Interviewer: The target is a group 1 truncated hemoglobin from Myxococcota: MVSRFEAIGGERALRAIIDDFVARMTSDAMIGFFFAKVDRARLAEKEYEHAADFLGAPDVRYTGRPLRAAHGPHRIFGGQFARRKEILRQVLIAHRVPEDVQRAWLEHVESLRAEVTSDPGSECR

The starting minibinder is: SEEEEKEARKIELLKGYIELLRYAIDIYENGPGPDFEADEDYFSPSNVSEEEILKMIKSIIELANQ

In silico complex, binder last:
């Protein structure tokens, strides 16, 4: 059984997906202003590493800050998270990512919401 | 059902878009503030223009009409 990373076409395919994702995200009417000062090449590298690790790519090291530390206590993160996830969904469709991989990827992203927010579902534990 | 799931996703997005619009209006009026420099990899907001506000409103309306 091949990894999800191999199933989508490996590094070249994933870089194309991530570059498109970053381009749409940074120019987006709803969230683009968050990224005005961001080094887009560095952003694309970190997004690639995070996705590649999830997809089972060999020898990928995530070199960015932990997601919880990187986002801090910014109050509108929920809205940004939702829009980023919708952009990702559209990118995966546009790049014809296999449907089972799309579902797994979006579920993985959704699981990160609690890690990078005020954890509304677990604040009473 | 698939239709109920699509509608639920639309409502969740609309809620998020409204939060973003409120935030963008605050930045338009008061500037981004110093706490927006938490991490250049993922979050580095800029000033927001009236044109950007109008585009956000258009996006909300388009989503609501889907």
């Amino acid at each position: 059984m091949v990894s999800r990373f191999e199933a989508i076409g490996g590094e070249r395919a994933l870089r194309a997906i991530i570059d498109d994702f970053v381009a749409r995200m940074t120019s987006d009417a709803m969230i683009g202003f968050f990224f005005a000062k961001v080094d887009r090449a560095r952003l694309a590298e970190k997004e690639y590493e995070h996705a590649a690790d999830f997809l089972g790519a060999p020898d990928v090291r995530y070199t960015g800050r932990p997601l919880r530390a990187a986002h801090g206590p910014h109050r509108i993160f929920g809205g940004q998270f939702a829009r980023r996830k919708e952009i990702l969904r559209q990118v995966l469709i546009a790049h014809r990512v296999p449907e089972d991989v799309q579902r797994a990827w979006l579920e993985h992203v959704e699981s990160l919401r609690a890690e990078v927010t005020s954890d509304p579902g677990s604040e009473c534990r | 059902s698939e239709e109920e799931e699509k509608e639920a996703r639309k409502i969740e997005l609309l809620k998020g878009y409204i939060e973003l619009l409120r935030y963008a209006i605050d930045i338009y009026e008061n500037g981004p503030g110093p706490d927006f420099e938490a991490d250049e990899d993922y979050f580095s907001p800029s000033n927001v223009s009236e044109e950007e506000i109008l585009k956000m409103i258009k996006s909300i309306i388009e989503l609501a009409n889907q």

Designer: All the structures and outcomes here are computed predictions about the interface, not measurements.

Interviewer: The first trial gives the binder aspartate in place of Glu19, which grazes target Ile76, Gly78 and Gly79, and methionine in place of Phe43, which rests on target Phe34. Do they damage binding?

Designer: They don't; predicted binding improves, and both carry forward into the running best. Asp19 lies against target Arg75, while Met43 reaches target Phe35 as well as Phe34. A flexible side chain may fit better between those rings, but either mutation could be responsible.

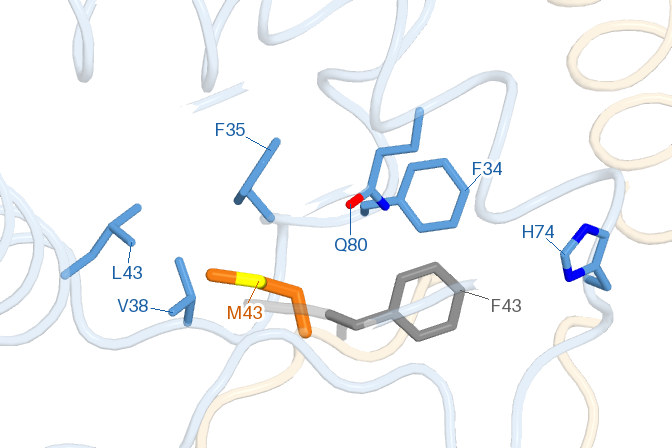
Methionine in place of binder Phe43 near target Phe34 and Phe35, with the old side chain gray, the new one orange and target residues blue. These views use one predicted model apiece and draw its polar contacts as dashes; the text counts only contacts that most of the models share.

Interviewer: Binder Leu20, in the first helix, nestles among target Met30, Ile31, Phe34, Gly79 and Gln80. Met56, in the second, touches target Met30 and Phe33. Does glutamine in place of Leu20, with isoleucine in place of Met56, weaken or strengthen the grip?

Designer: The pair weakens it, in the prediction. Gln20 hydrogen-bonds to the target backbone but gives up Ile31 and Phe34, and Ile56 misses Phe33. The new bonds probably cannot repay the lost hydrophobic contact.

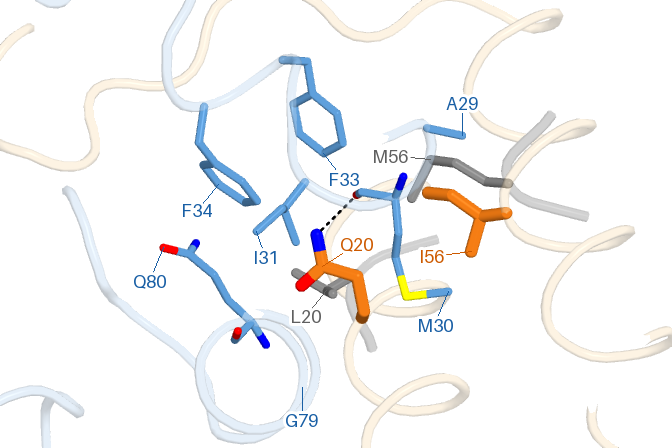
Glutamine and isoleucine in place of binder Leu20 and Met56, with target Met30, Ile31, Phe33 and Phe34.

Interviewer: Binder Tyr23 contacts target Phe33, Phe34 and Ile76, while Phe36 brushes target His71. With proline in place of Tyr23 and asparagine in place of Phe36, does binding go down?

Designer: Yes, predicted binding falls sharply. Pro23 keeps only Ile76, and Asn36 finds no stable partner. Proline lacks a backbone amide hydrogen and may disturb the helix, though the two effects cannot be separated.

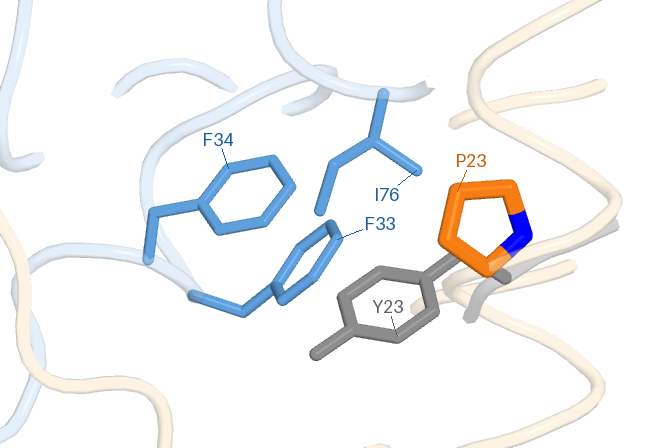
Proline in place of binder Tyr23, with target Phe33, Phe34 and Ile76.

Interviewer: What would you expect from leucine in place of the binder's Asp19, which sits against target Arg75?

Designer: Expect weaker binding. Leu19 leaves Arg75 and only skims target Ile76. An acidic side chain probably suits the arginine's neighborhood better than a greasy one with little to bury against.

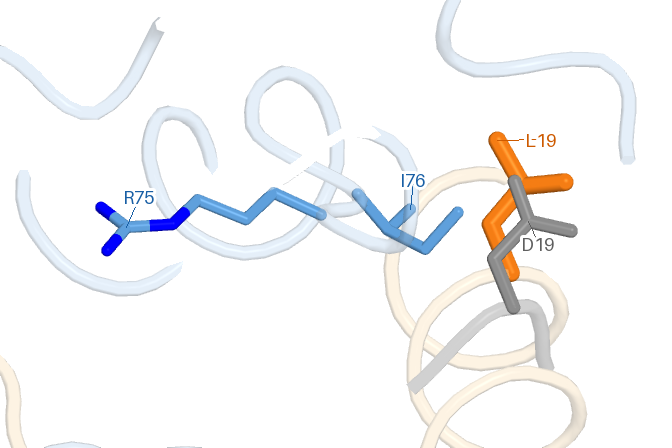
Leucine in place of binder Asp19, with target Arg75 and Ile76.

Interviewer: Binder Asp35 forms a salt bridge with target Lys37, and Lys55 just reaches target Ala29. Assess whether histidine in place of Asp35 and tyrosine in place of Lys55 damage binding.

Designer: They do; modelled binding suffers. Tyr55 settles on Ala29, but His35 makes no lasting contact, and binder Leu20 and Ser59 slip off target Met30. Touching one small alanine seems poor compensation.

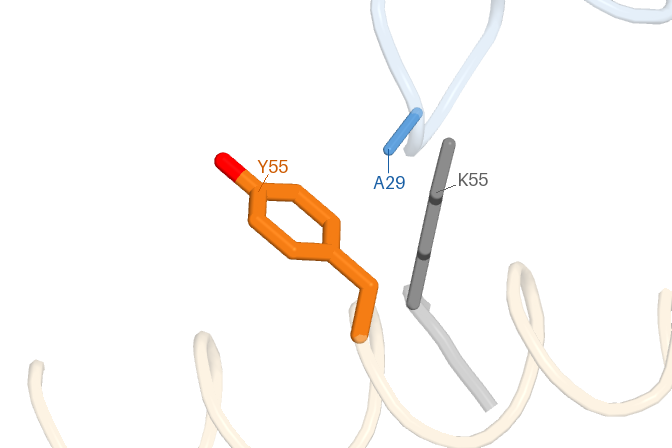
Tyrosine in place of binder Lys55, with target Ala29.

Interviewer: Binder Leu13 leans on target Ala82 and Glu86, and Asp41 pairs with target Arg42. Do valine in place of Leu13 and asparagine in place of Asp41 loosen or tighten the grip?

Designer: Neither; the predicted grip is essentially unchanged, so the running best stays. Val13 loses its contacts, Asn41 only brushes target Leu43, and the binder shifts position. The contacts don't explain why those losses cost so little.

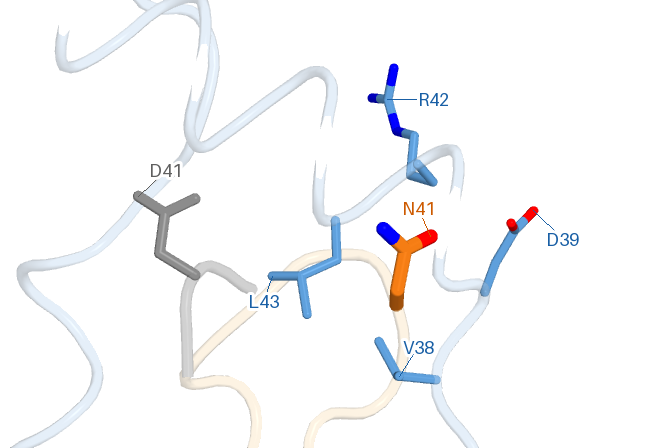
Asparagine in place of binder Asp41, with the old binder overlaid on the new pose, near target Arg42 and Leu43.

Interviewer: Binder Leu20 still fills the hollow around target Met30, Ile31 and Phe34. With tyrosine in place of Leu20, does binding drop?

Designer: Yes, the predicted drop is large. Tyr20 trades target Phe34 for Phe33, and binder Ile60 loses target Met30. The hollow appears selective for shape, and a bulky, flat ring may push neighboring contacts apart.

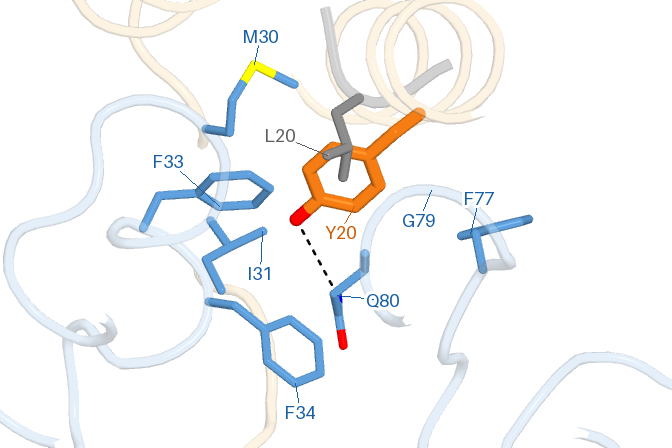
Tyrosine in place of binder Leu20, with target Met30, Ile31, Phe33 and Phe34.

Interviewer: Binder Met43 touches target Phe34 and Phe35, and Met56 spans target Met30 and Phe33. What would you expect from phenylalanine in place of Met43 and threonine in place of Met56?

Designer: Weaker binding is likely. The restored Phe43 misses Phe35, Thr56 misses Phe33, and binder Ile60 again leaves Met30. Methionine's flexible reach may matter at either position or both.

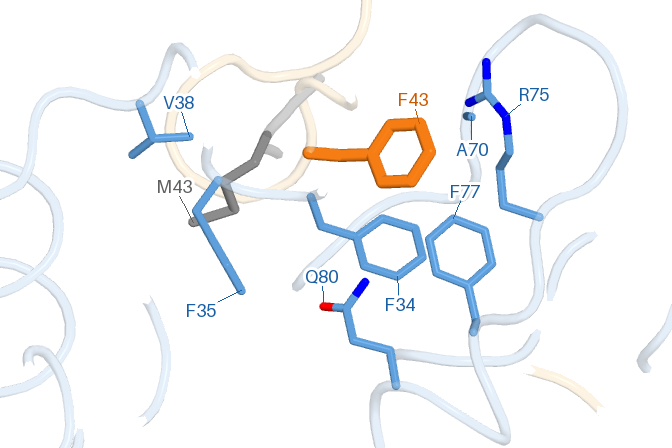
Phenylalanine in place of binder Met43, with target Phe34 and Phe35.

Interviewer: Binder Tyr17 lies against target Met30 and Arg83, hydrogen-bonding to the arginine. Does aspartate in place of Tyr17 harm binding?

Designer: It doesn't; computed binding improves, and this becomes the running best. Asp17 retains Met30 and forms a salt bridge with Arg83, so complementary charge is the likely benefit. Elsewhere, binder Glu40 pairs with target Arg42.

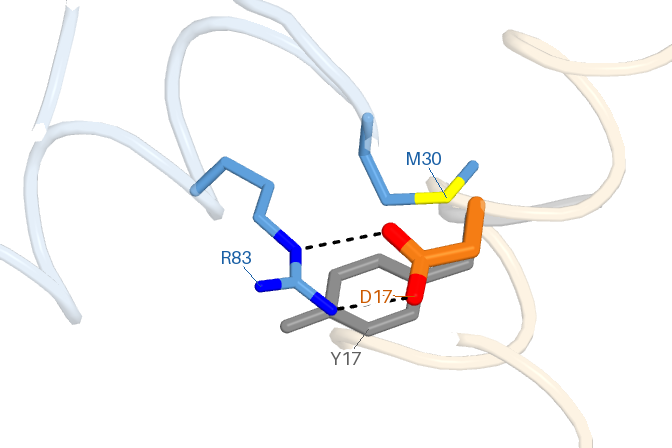
Aspartate in place of binder Tyr17, with target Met30 and Arg83.

Interviewer: Binder Leu21 has only a glancing contact with target Met30. Does tyrosine in place of Leu21 weaken or strengthen the hold?

Designer: Neither; the modelled hold is about the same, and leucine stays. Tyr21 is just as peripheral, so its extra bulk apparently has little to engage.

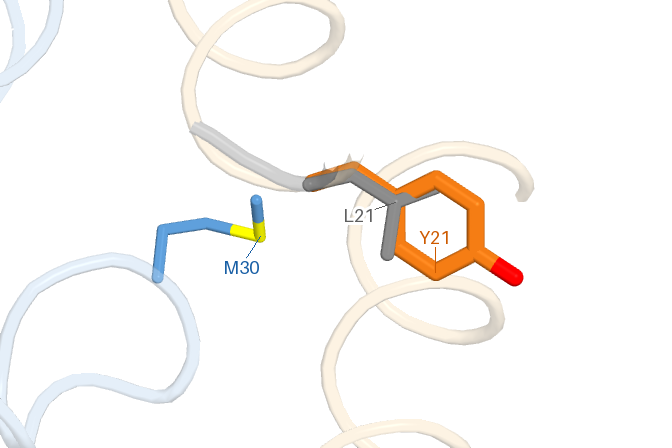
Tyrosine in place of binder Leu21, with target Met30.

Interviewer: Binder Leu20 touches target Met30, Ile31, Phe34 and Gly79, while binder Glu37 has no regular partner. After threonine in place of Leu20 and tryptophan in place of Glu37, is binding lower?

Designer: Yes, it is predicted to go down. Trp37 finds target Ala70 and Phe77, but Thr20 touches only Met30 and Phe33. Underfilling the hollow probably outweighs whatever the tryptophan adds.

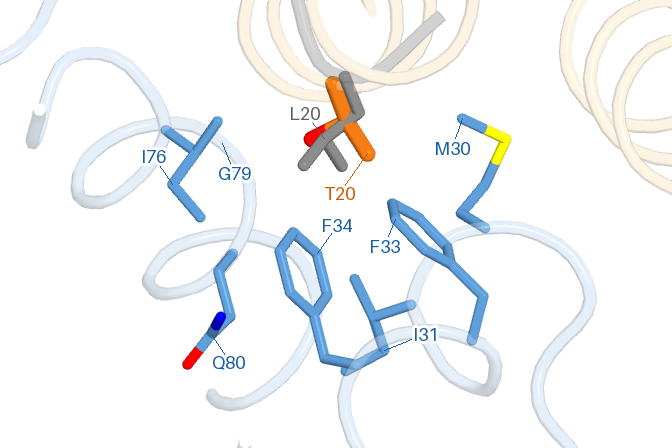
Threonine in place of binder Leu20, with target Met30, Ile31, Phe33 and Phe34.

Interviewer: Binder Glu12 touches target Ala82 and bridges to Arg113, while Asp19 rests on target Arg75. What should we expect from arginine in place of Glu12 and proline in place of Asp19?

Designer: Expect much weaker binding. The prediction yields no reliable arrangement, so new contacts cannot be read. Repulsion from Arg113 and a proline-distorted helix are both plausible causes.

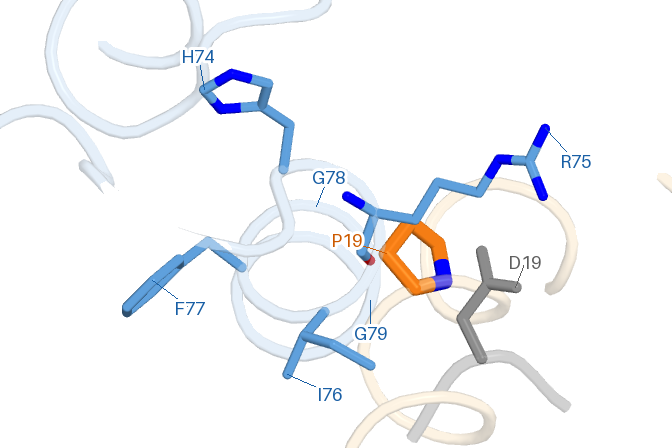
Proline in place of binder Asp19, with the variant overlaid on the earlier pose, near target Arg75 and Ile76.

Interviewer: Binder Asp17 pairs with target Arg83, and Asp41 now hydrogen-bonds to target Tyr62. Assess whether arginine in place of Asp17 and glutamate in place of Asp41 impair binding.

Designer: They do; predicted binding suffers. Arg17 bridges to target Glu86 but brings positive charge close to Arg83. Glu41 loses the hydrogen bond, and binder Glu12 parts from target Arg113. This fits a preference for acid at position 17, though Glu41 may share the cost.

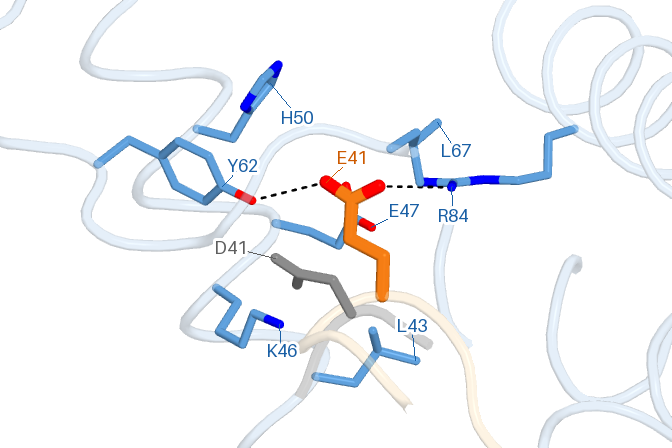
Glutamate in place of binder Asp41, with target Lys46, Tyr62 and Leu67.

Interviewer: Binder Leu20 sits by target Met30, Ile31 and Phe34, and Ala24, a helical turn away, meets target Phe33. Do proline in place of Leu20 and leucine in place of Ala24 weaken or strengthen the grip?

Designer: They weaken the computed grip greatly. Pro20 touches only Met30 and Phe33, Leu24 gains no new partner, and the binder moves. Proline probably both underfills the hollow and strains the helix.

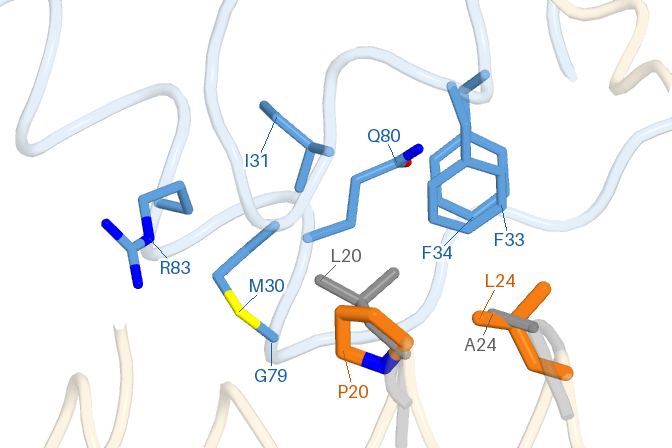
Proline and leucine in place of binder Leu20 and Ala24, with target Met30, Ile31, Phe33 and Phe34.

Interviewer: Binder Tyr23 contacts target Phe33, Phe34 and Ile76, and Phe36 now rests on target Phe77. With isoleucine in place of Tyr23 and tyrosine in place of Phe36, does binding decline?

Designer: No, predicted binding rises instead, giving a new running best. Ile23 keeps both phenylalanines and swaps Ile76 for Phe77, which Tyr36 also touches. As the binder shifts, its Asp41 bridges to target Lys46, while Asp19 leaves target Arg75. A compact hydrophobic residue may seat better among the rings, but neither mutation is tested alone.

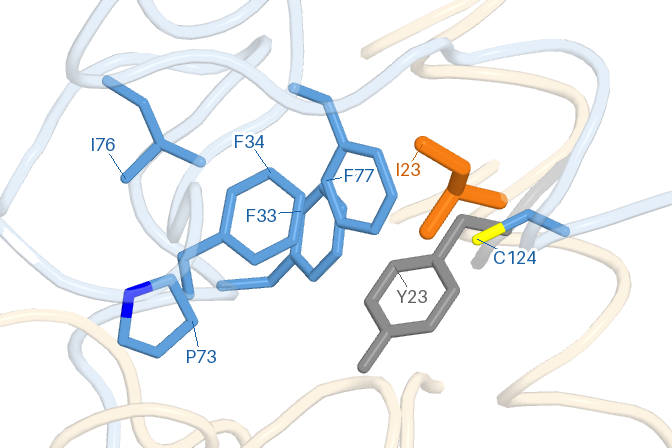
Isoleucine in place of binder Tyr23, with target Phe33, Phe34, Ile76 and Phe77.

Interviewer: Binder Leu13 now touches target Ala82, Arg83 and Glu86. What would you expect from isoleucine in place of Leu13?

Designer: Expect far weaker binding. Ile13 retains only Glu86, and binder Asp41 loses its bridge to target Lys46. Branching near the backbone cannot be the whole explanation, since valine is tolerated in the earlier paired trial. Leucine's fit may matter more in this shifted arrangement.

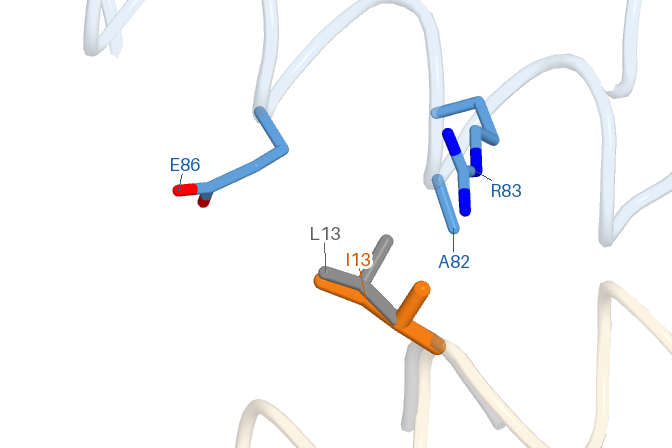
Isoleucine in place of binder Leu13, with target Ala82, Arg83 and Glu86.

Interviewer: In the binder's loop, Ser44 makes backbone hydrogen bonds with target Phe34 and Lys37, and Ser46 grazes target Phe33, Ala36 and Lys37. Do asparagine in place of Ser44 and glycine in place of Ser46 damage binding?

Designer: They don't; predicted binding is stable, and the serines stay. Asn44 keeps the same bonds, presumably because they use the main chain, and Gly46 remains marginal.

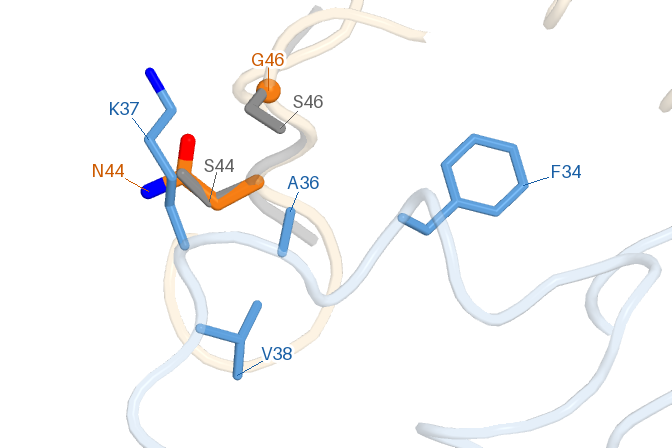
Asparagine and glycine in place of binder Ser44 and Ser46, with target Phe34, Ala36 and Lys37.

Interviewer: Binder Pro45 lies on target Phe33 and Phe34, with a backbone hydrogen bond to Lys37, while Ser46 makes only light contact. Do phenylalanine in place of Pro45 and valine in place of Ser46 loosen or tighten the hold?

Designer: They loosen it, by prediction. Phe45 reaches target Phe77 and Val46 meets target Ala36 and Lys37, but position 45 loses its hydrogen bond, and both it and binder Ile23 leave Phe33. Proline's rigidity may help shape this loop.

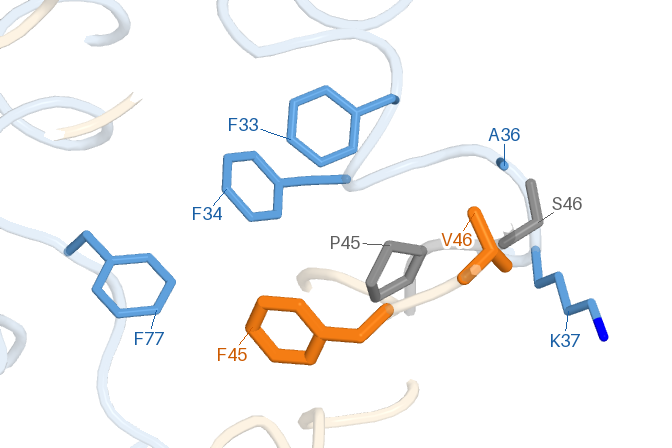
Phenylalanine and valine in place of binder Pro45 and Ser46, with target Phe33, Phe34, Lys37 and Phe77.

Interviewer: Which design is best overall?

Designer: The one carrying Asp17, Asp19, Ile23, Tyr36 and Met43. It has a confidently modelled interface and is predicted to bind far better than the start.

Its sequence is: SEEEEKEARKIELLKGDIDLLRIAIDIYENGPGPDYEADEDYMSPSNVSEEEILKMIKSIIELANQ

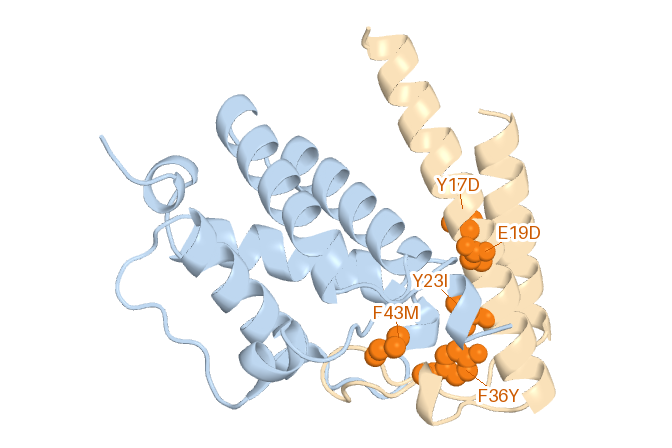
The final complex, with the target pale blue, the binder pale orange and side chains that differ from the start as orange spheres.

Interviewer: What does this target want from a binder?

Designer: The predictions favor close hydrophobic packing on target Met30, Ile31, Phe33, Phe34 and Phe77. On the binder, that means leucine at 20, supported by Ile23, Tyr36, Met43, Pro45 and Met56, although those five are judged only in paired mutations. The final arrangement also favors leucine at 13, while position 44 seems to contribute mainly through its backbone.

Around that core, the predictions favor acidic side chains facing the target's positive charges. Binder Asp17 against target Arg83 is the clearest case. Binder Glu12 also meets target Arg113, and Asp41 meets target Arg42 and Lys46. At binder position 19, aspartate fares better than leucine.

They disfavor proline within the first helix, arginine facing the target's arginines, shorter branched replacements for Met56, and polar, smaller or aromatic replacements for Leu20.